Researcher: The target is a NIF system FeS cluster assembly NifU N-terminal domain-containing protein, and the binder is a 70-residue minibinder. How does the starting design sit?

Target sequence: MGLNNLRSLYQTLVLDYASHPRNNHKIENADQTETVHNPSCGDTINVFIKLNSDQTKIDDVAFTGSGCTISQASASMMTVAVKGKTIDEALEMTKFFSDLSIGKEVDDKALEMLGDAAVLTQVMQFPARIKCATISWWALEQALLKKGQEND

Starting binder: SPEEREELLRMADALAEVAREIGDEDLLEAVRRMRRRVDEDQEVVAYLVFDAMSSMSPKDAERFFELFDQ

Folding the sequences together gives this model.
């Protein structure tokens, strides 16, 4: 990717999600809440999940917290991508994002499901930024897996 | 390319200005490294610039682009 294209993508997509974050708030009476902290850079992401009545789909998802541009953009992109998805789809999307972030290929359907989050993995291919990008997705996964344990 | 070299140095200058405004001495040292290496490997310097932008707060990254776009 050329320098001008990479800079433009960062400014128009990544910075937009970080500076005008979607779903950046608490959810009152959330069905699940998970907090993840990255001690290496001080990022903290809180994820809030509201499920549908059957507890099979994500009706609402939001985040709060602080951190670097990558972690804020990734959290915002994650909430946009997974809202309305089933729990199984959201867990699958977490795996797709993780694979992309470490340079593994995913198919075109996975890229479509991830949306703008897939583009983020193209602009941050340094090992130090992988944790920043994945922390919100890990918080999502932990929250969704905790729900399964509670229904046990 | 000479055009990419010039753009990378403009990016480095904007990063340095953000660093001075917020008092980030580690970022200033990183910028000095970027400037020293631009004639050795422009691709590596580009990745260092984007890593620095990625590690900034959203507010500081906005400030960077304001300075770069002047």

Modeller: Every structure and binding outcome here is computed, not measured. The binder's first helix meets target L3 and R7. Its third helix lays F50 against target L3, L6 and R7, M53 against Y10 and Y47 against F126, while binder D51 pairs with target R129. The following loop hydrogen-bonds to target T69, and the fourth helix runs along the target helix bearing Q11, L15 and S19.

Researcher: What does D51S do?

Modeller: Predicted binding is much weaker. In the binder's third helix, serine still hydrogen-bonds to target R129, but cannot form aspartate's salt bridge. With the rest of the binder as it stands, a neutral contact seems a poor replacement for that charge pair.

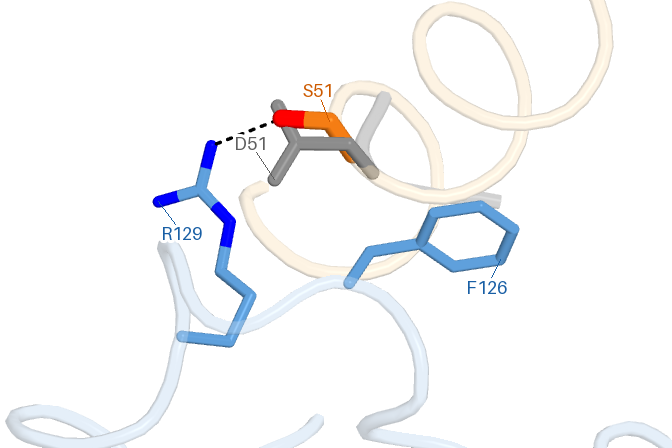
D51S is shown near target F126 and R129, with the old side chain gray, the new one orange and target residues blue. Dashes in these pictures mark polar contacts in a single prediction; the text goes by what most predictions agree on, which may be fewer bonds.

Researcher: And E7D+S54A+F65M+D69F?

Modeller: That variant is predicted to bind far more weakly, with no reliable placement on the target. The original residues supply a salt bridge to target R7 from position 7, packing on I70 and R129 from 54, packing along R7, Q11 and L15 from 65, and a hydrogen bond to Q11 from 69. Phenylalanine cannot make that last bond, but no single substitution can be blamed.

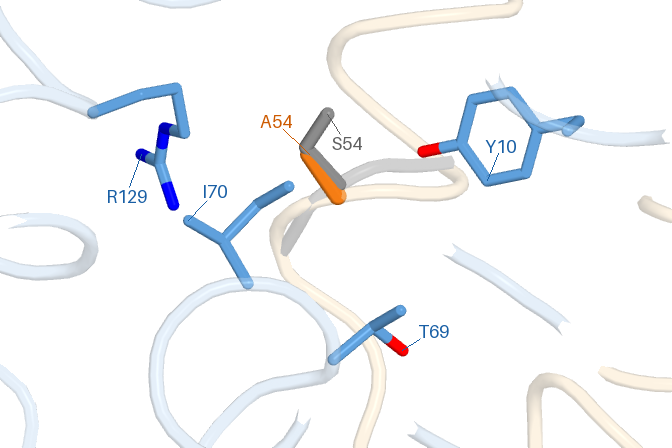
S54A is shown with target Y10, T69, I70 and R129.

Researcher: How does E7R+Y47Q+F50V+S54M fare?

Modeller: It gives much weaker predicted binding. Arginine at binder position 7 replaces the salt bridge to target R7 with a like charge. The smaller V50 touches target L6 and F126 but loses L3 and R7, and M54 reaches V123 but lacks the backbone hydrogen bond to Y10. Binder Q47 still meets F126, while D69 loses its bond to Q11. Any of these losses could contribute.

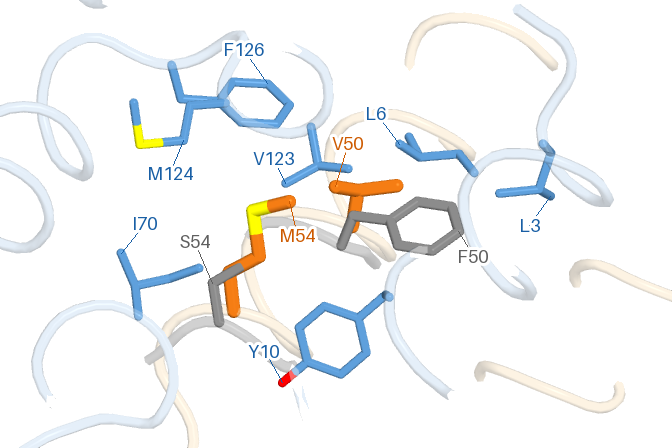
S54M and F50V are shown among target L3, L6, Y10, I70, V123 and F126.

Researcher: What about P58S?

Modeller: Predicted binding weakens. Proline, at the start of the binder's fourth helix, nestles against target A18, T69 and Q72. Serine keeps A18 and adds a backbone hydrogen bond to T69, but gives up the other packing. The rigid ring probably fills this spot better.

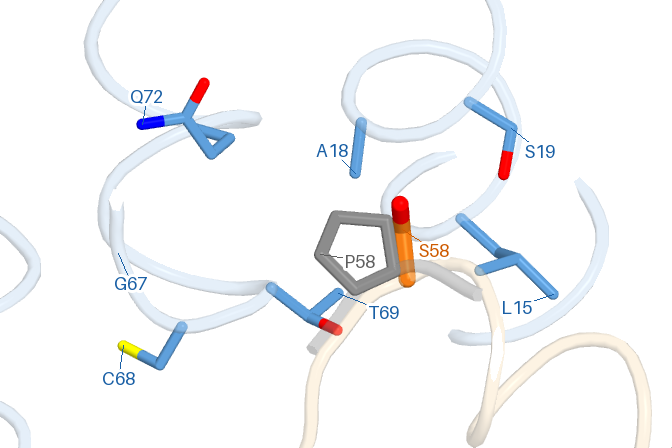
P58S is shown beside target A18, T69 and Q72.

Researcher: What happens with A46Q+P58I+F65R?

Modeller: Binding is expected to be far weaker, and the docking is too uncertain to read new contacts. Binder A46 only grazes target L3 to begin with. The other substitutions remove the proline ring and put a positive charge near target R7, both plausible costs that this variant cannot separate.

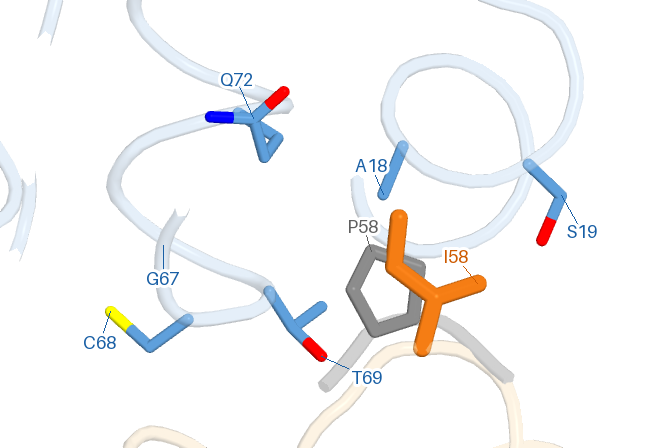
P58I is shown with target A18, S19, T69 and Q72.

Researcher: And L8F+F50L+D51N+F65L?

Modeller: The prediction is much weaker binding, without a dependable pose. The variant enlarges the binder's L8 beside target L3, removes the aromatic rings flanking target R7 and neutralizes the partner of target R129. Keeping similar hydrophobic or polar character is apparently not enough in this combination.

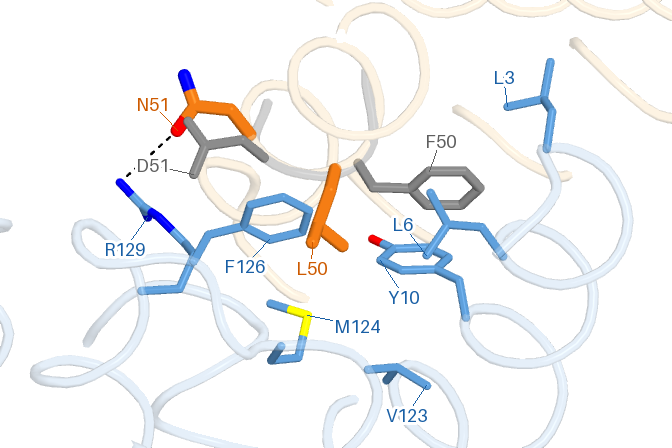
F50L and D51N are shown with target L3, L6, Y10, F126 and R129.

Researcher: What does E29A+A46K+S55G give?

Modeller: Stronger predicted binding. Where alanine only brushes target L3, the long K46 in the third helix packs against it and hydrogen-bonds to the backbone of target M1. Binder E4 also gains a bond to the L3 backbone. Position 29, in the second helix, has no lasting target contact, and 55 only skims target C68 and R129, before and after. Lysine is the most visible explanation, though it is not isolated. All three substitutions carry forward into the best design so far.

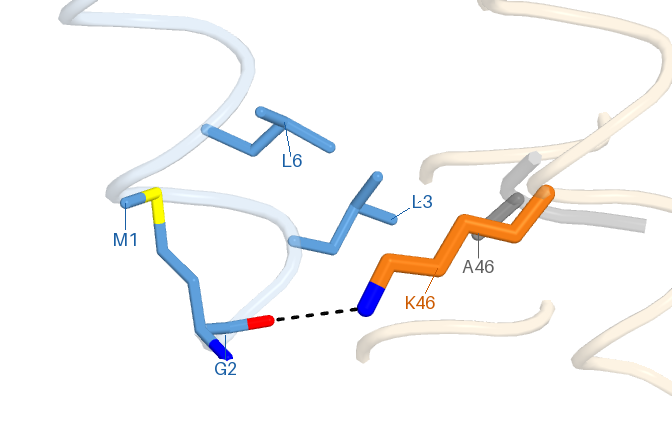
A46K is shown near target M1, G2, L3 and L6.

Researcher: How about D51E+A61G+F65V+D69H on that design?

Modeller: Predicted binding becomes far weaker, and no trustworthy pose emerges. Glutamate keeps the charge facing target R129 but changes its reach. In the binder's fourth helix, glycine adds flexibility, valine shrinks the side chain lying on target R7, Y10, Q11 and L15, and histidine replaces the hydrogen-bond partner of Q11. Which matters most is unresolved.

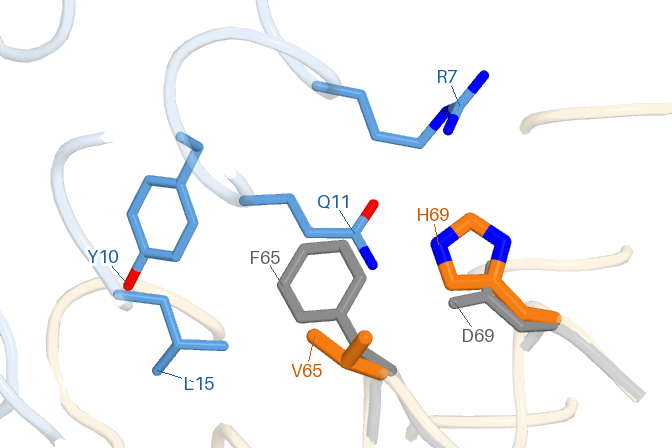
F65V and D69H, laid onto the earlier design's pose, are shown with target R7, Y10, Q11 and L15.

Researcher: And F50I+G55I+M56V+E62H?

Modeller: Much weaker binding is predicted. Binder F50 spans target L3, L6, R7 and Y10, whereas isoleucine reaches only L6. Binder I55 now presses on target R129, and D51 and S54 each lose a contact with that arginine. V56 and H62 preserve their predecessors' contacts, and binder Y47 and L48 gain some packing. I suspect the lost ring or crowding at R129.

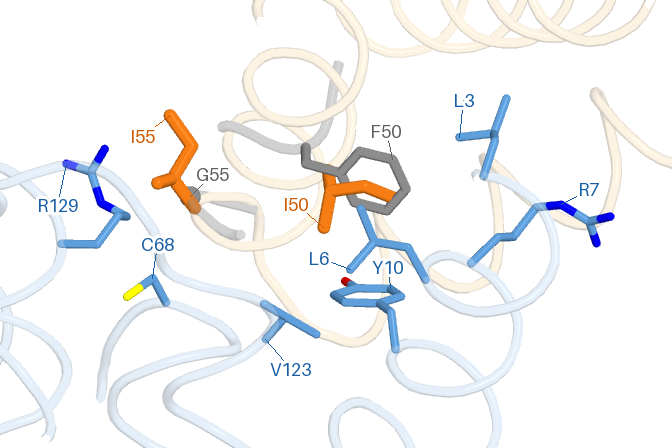
F50I and G55I are shown with target L3, L6, R7, Y10 and R129.

Researcher: What does S54G do?

Modeller: It makes predicted binding stronger. Serine, late in the binder's third helix, packs against target I70 and R129. Glycine gives that up, keeps the backbone hydrogen bonds to target Y10 and T69, and adds one to the I70 backbone. Binder F50 also reaches target F126. Removing the side chain probably lets the backbones fit together more closely. S54G joins the best design so far.

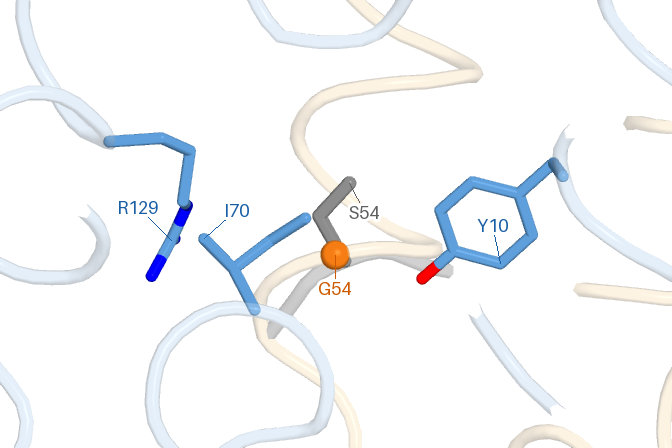
S54G is shown beside target Y10, I70 and R129.

Researcher: What comes of E4D+E7D+A61G+F65V?

Modeller: Predicted binding is about the same. The shorter acids lose the hydrogen bond to the target's L3 backbone and the salt bridge to R7. Binder V65 retains only target Q11, G61 remains marginal, and F50 loses target Y10. The contacts do not explain why this costs so little, but they appear dispensable here. The substitutions are not kept.

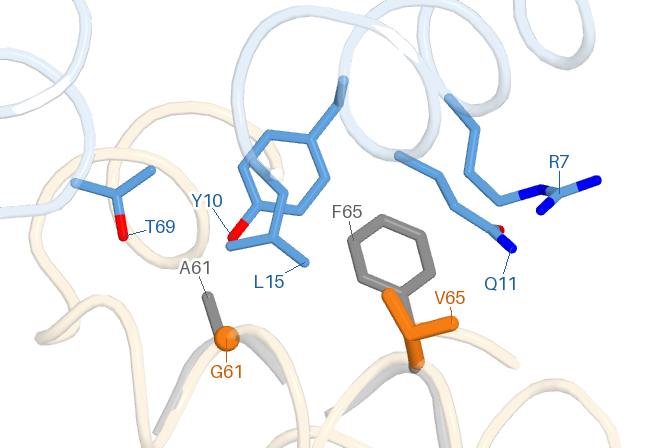
F65V and A61G are shown with target R7, Y10, Q11, L15 and T69.

Researcher: And S57H?

Modeller: There is little change in predicted binding. This binder loop position trades a backbone hydrogen bond to target T69 for a side-chain bond to the backbone of target G67, and binder M11 slips off target L3. The exchange looks roughly even, and serine stays.

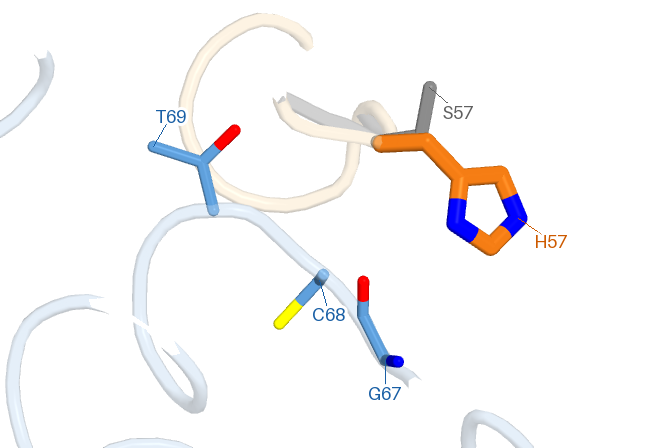
S57H is shown near target G67, C68 and T69.

Researcher: How does L8F+K46R+A61G compare?

Modeller: Its predicted binding is weaker. Despite its size, binder F8 only brushes target L3, where leucine packs properly. R46 keeps lysine's packing on target L3 and L6, and G61 has little contact. Binder E7 picks up target N4, but D69 loses its bond to Q11. Poorer fit at L3 or a looser fourth helix might be responsible.

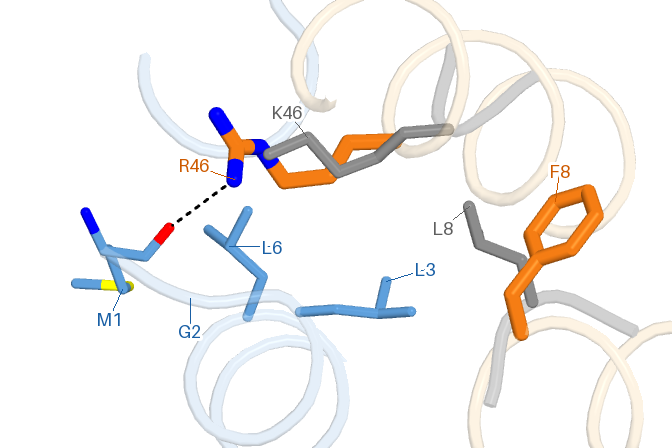
K46R and L8F are shown with target M1, G2, L3 and L6.

Researcher: What about E4D+Y47E+D51S+A61F?

Modeller: Binding is predicted to be stronger. Alanine at binder position 61 hardly reaches the target, whereas phenylalanine packs against Y10, V14, L15 and T69, a largely hydrophobic patch suited to a broad ring. Binder D4 keeps its packing on target L3 without the hydrogen bond, E47 still rests on F126, and S51 gives up its bonds to R129. All four carry forward into the best design so far.

D51S alone is costly in the starting design, so the need for that salt bridge seems to depend on the rest of the interface. F61 may compensate, though no variant isolates it.

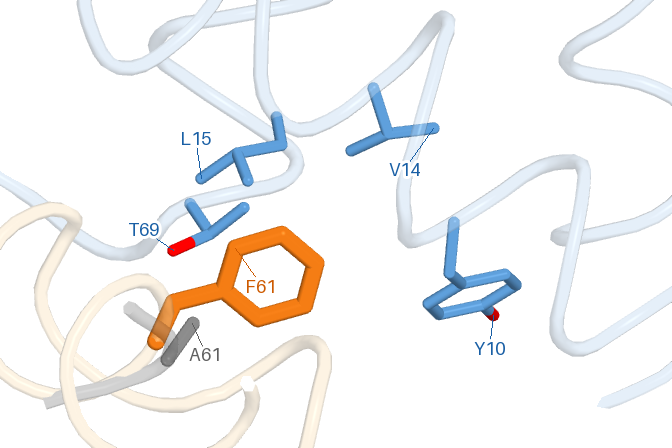
A61F is shown against target Y10, V14, L15 and T69.

Researcher: And L8R+F61M+F65H+F68R?

Modeller: The result is far weaker predicted binding, with the binder's placement in doubt. The variant removes the rings covering target R7 and the stretch from Y10 to L15, and introduces arginines beside target L3 and R7. Lost hydrophobic packing and charge repulsion are both reasonable guesses.

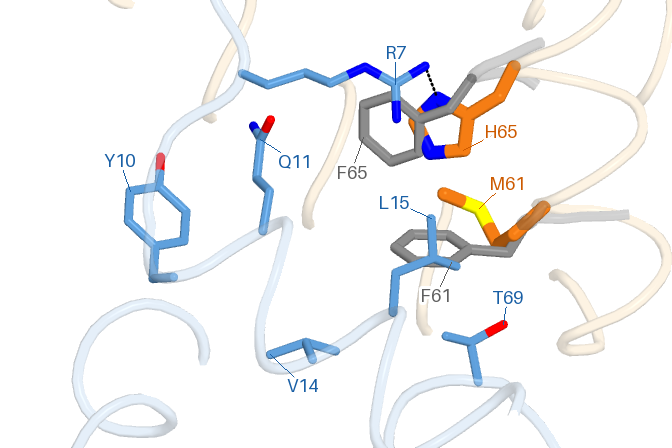
F61M and F65H are shown with target R7, Y10, Q11, V14, L15 and T69.

Researcher: What does S57H+F65W+D69N do?

Modeller: It leaves predicted binding essentially unchanged. Binder W65 adds target R7 and L15 to phenylalanine's Y10 and Q11, and N69 keeps the bond to Q11. However, H57 loses the hydrogen bond to target T69, and binder P58 leaves target A18. Gains and losses may cancel, and none of these substitutions is kept.

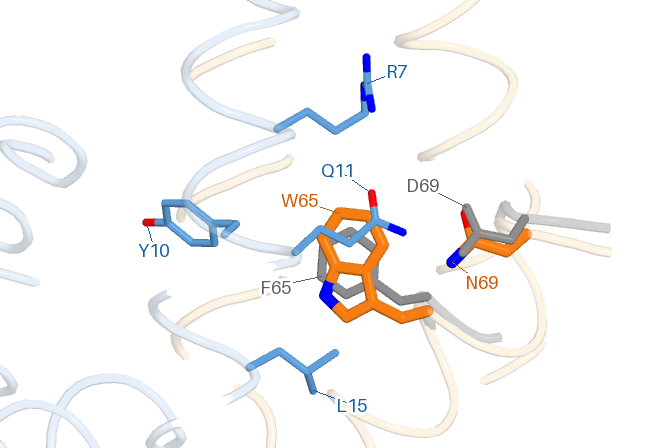
F65W and D69N are shown with target R7, Y10, Q11 and L15.

Researcher: Which design is best overall?

Modeller: The one carrying E4D+E29A+A46K+Y47E+D51S+S54G+S55G+A61F. Its modelled interface is confident, and its predicted binding is much stronger than the starting design's.

Final binder: SPEDREELLRMADALAEVAREIGDEDLLAAVRRMRRRVDEDQEVVKELVFSAMGGMSPKDFERFFELFDQ

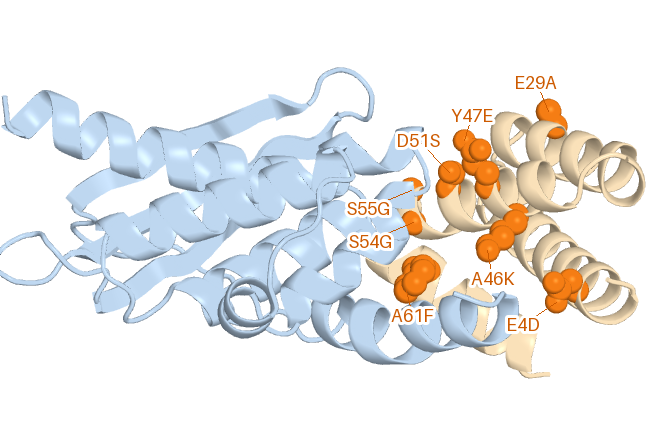
The final complex is shown with the target pale blue, the binder pale orange and side chains that differ from the start as orange spheres.

Researcher: What does this target want from a binder?

Modeller: The predictions favor nonpolar cover along the target helix from L3 to A18, together with close backbone pairing at target T69 and I70. On the binder, single substitutions support glycine at 54, which appears to allow that pairing, and proline at 58. Combined substitutions suggest a broad aromatic ring at 50, another at 61 over target Y10, V14 and L15, leucine at 8, and a long residue such as lysine at 46 reaching the target's N-terminus.

Binder positions 4, 7, 57 and 65 tolerate some variation, and 69 can bond to target Q11 as aspartate or asparagine. The designs predicted to bind better avoid smaller aliphatic residues at 50, bulk at 54 and 55, and added positive charge near target R7, although those changes appear only in combinations. The salt bridge from 51 to target R129 seems worth keeping unless the rest of the interface makes up for its loss.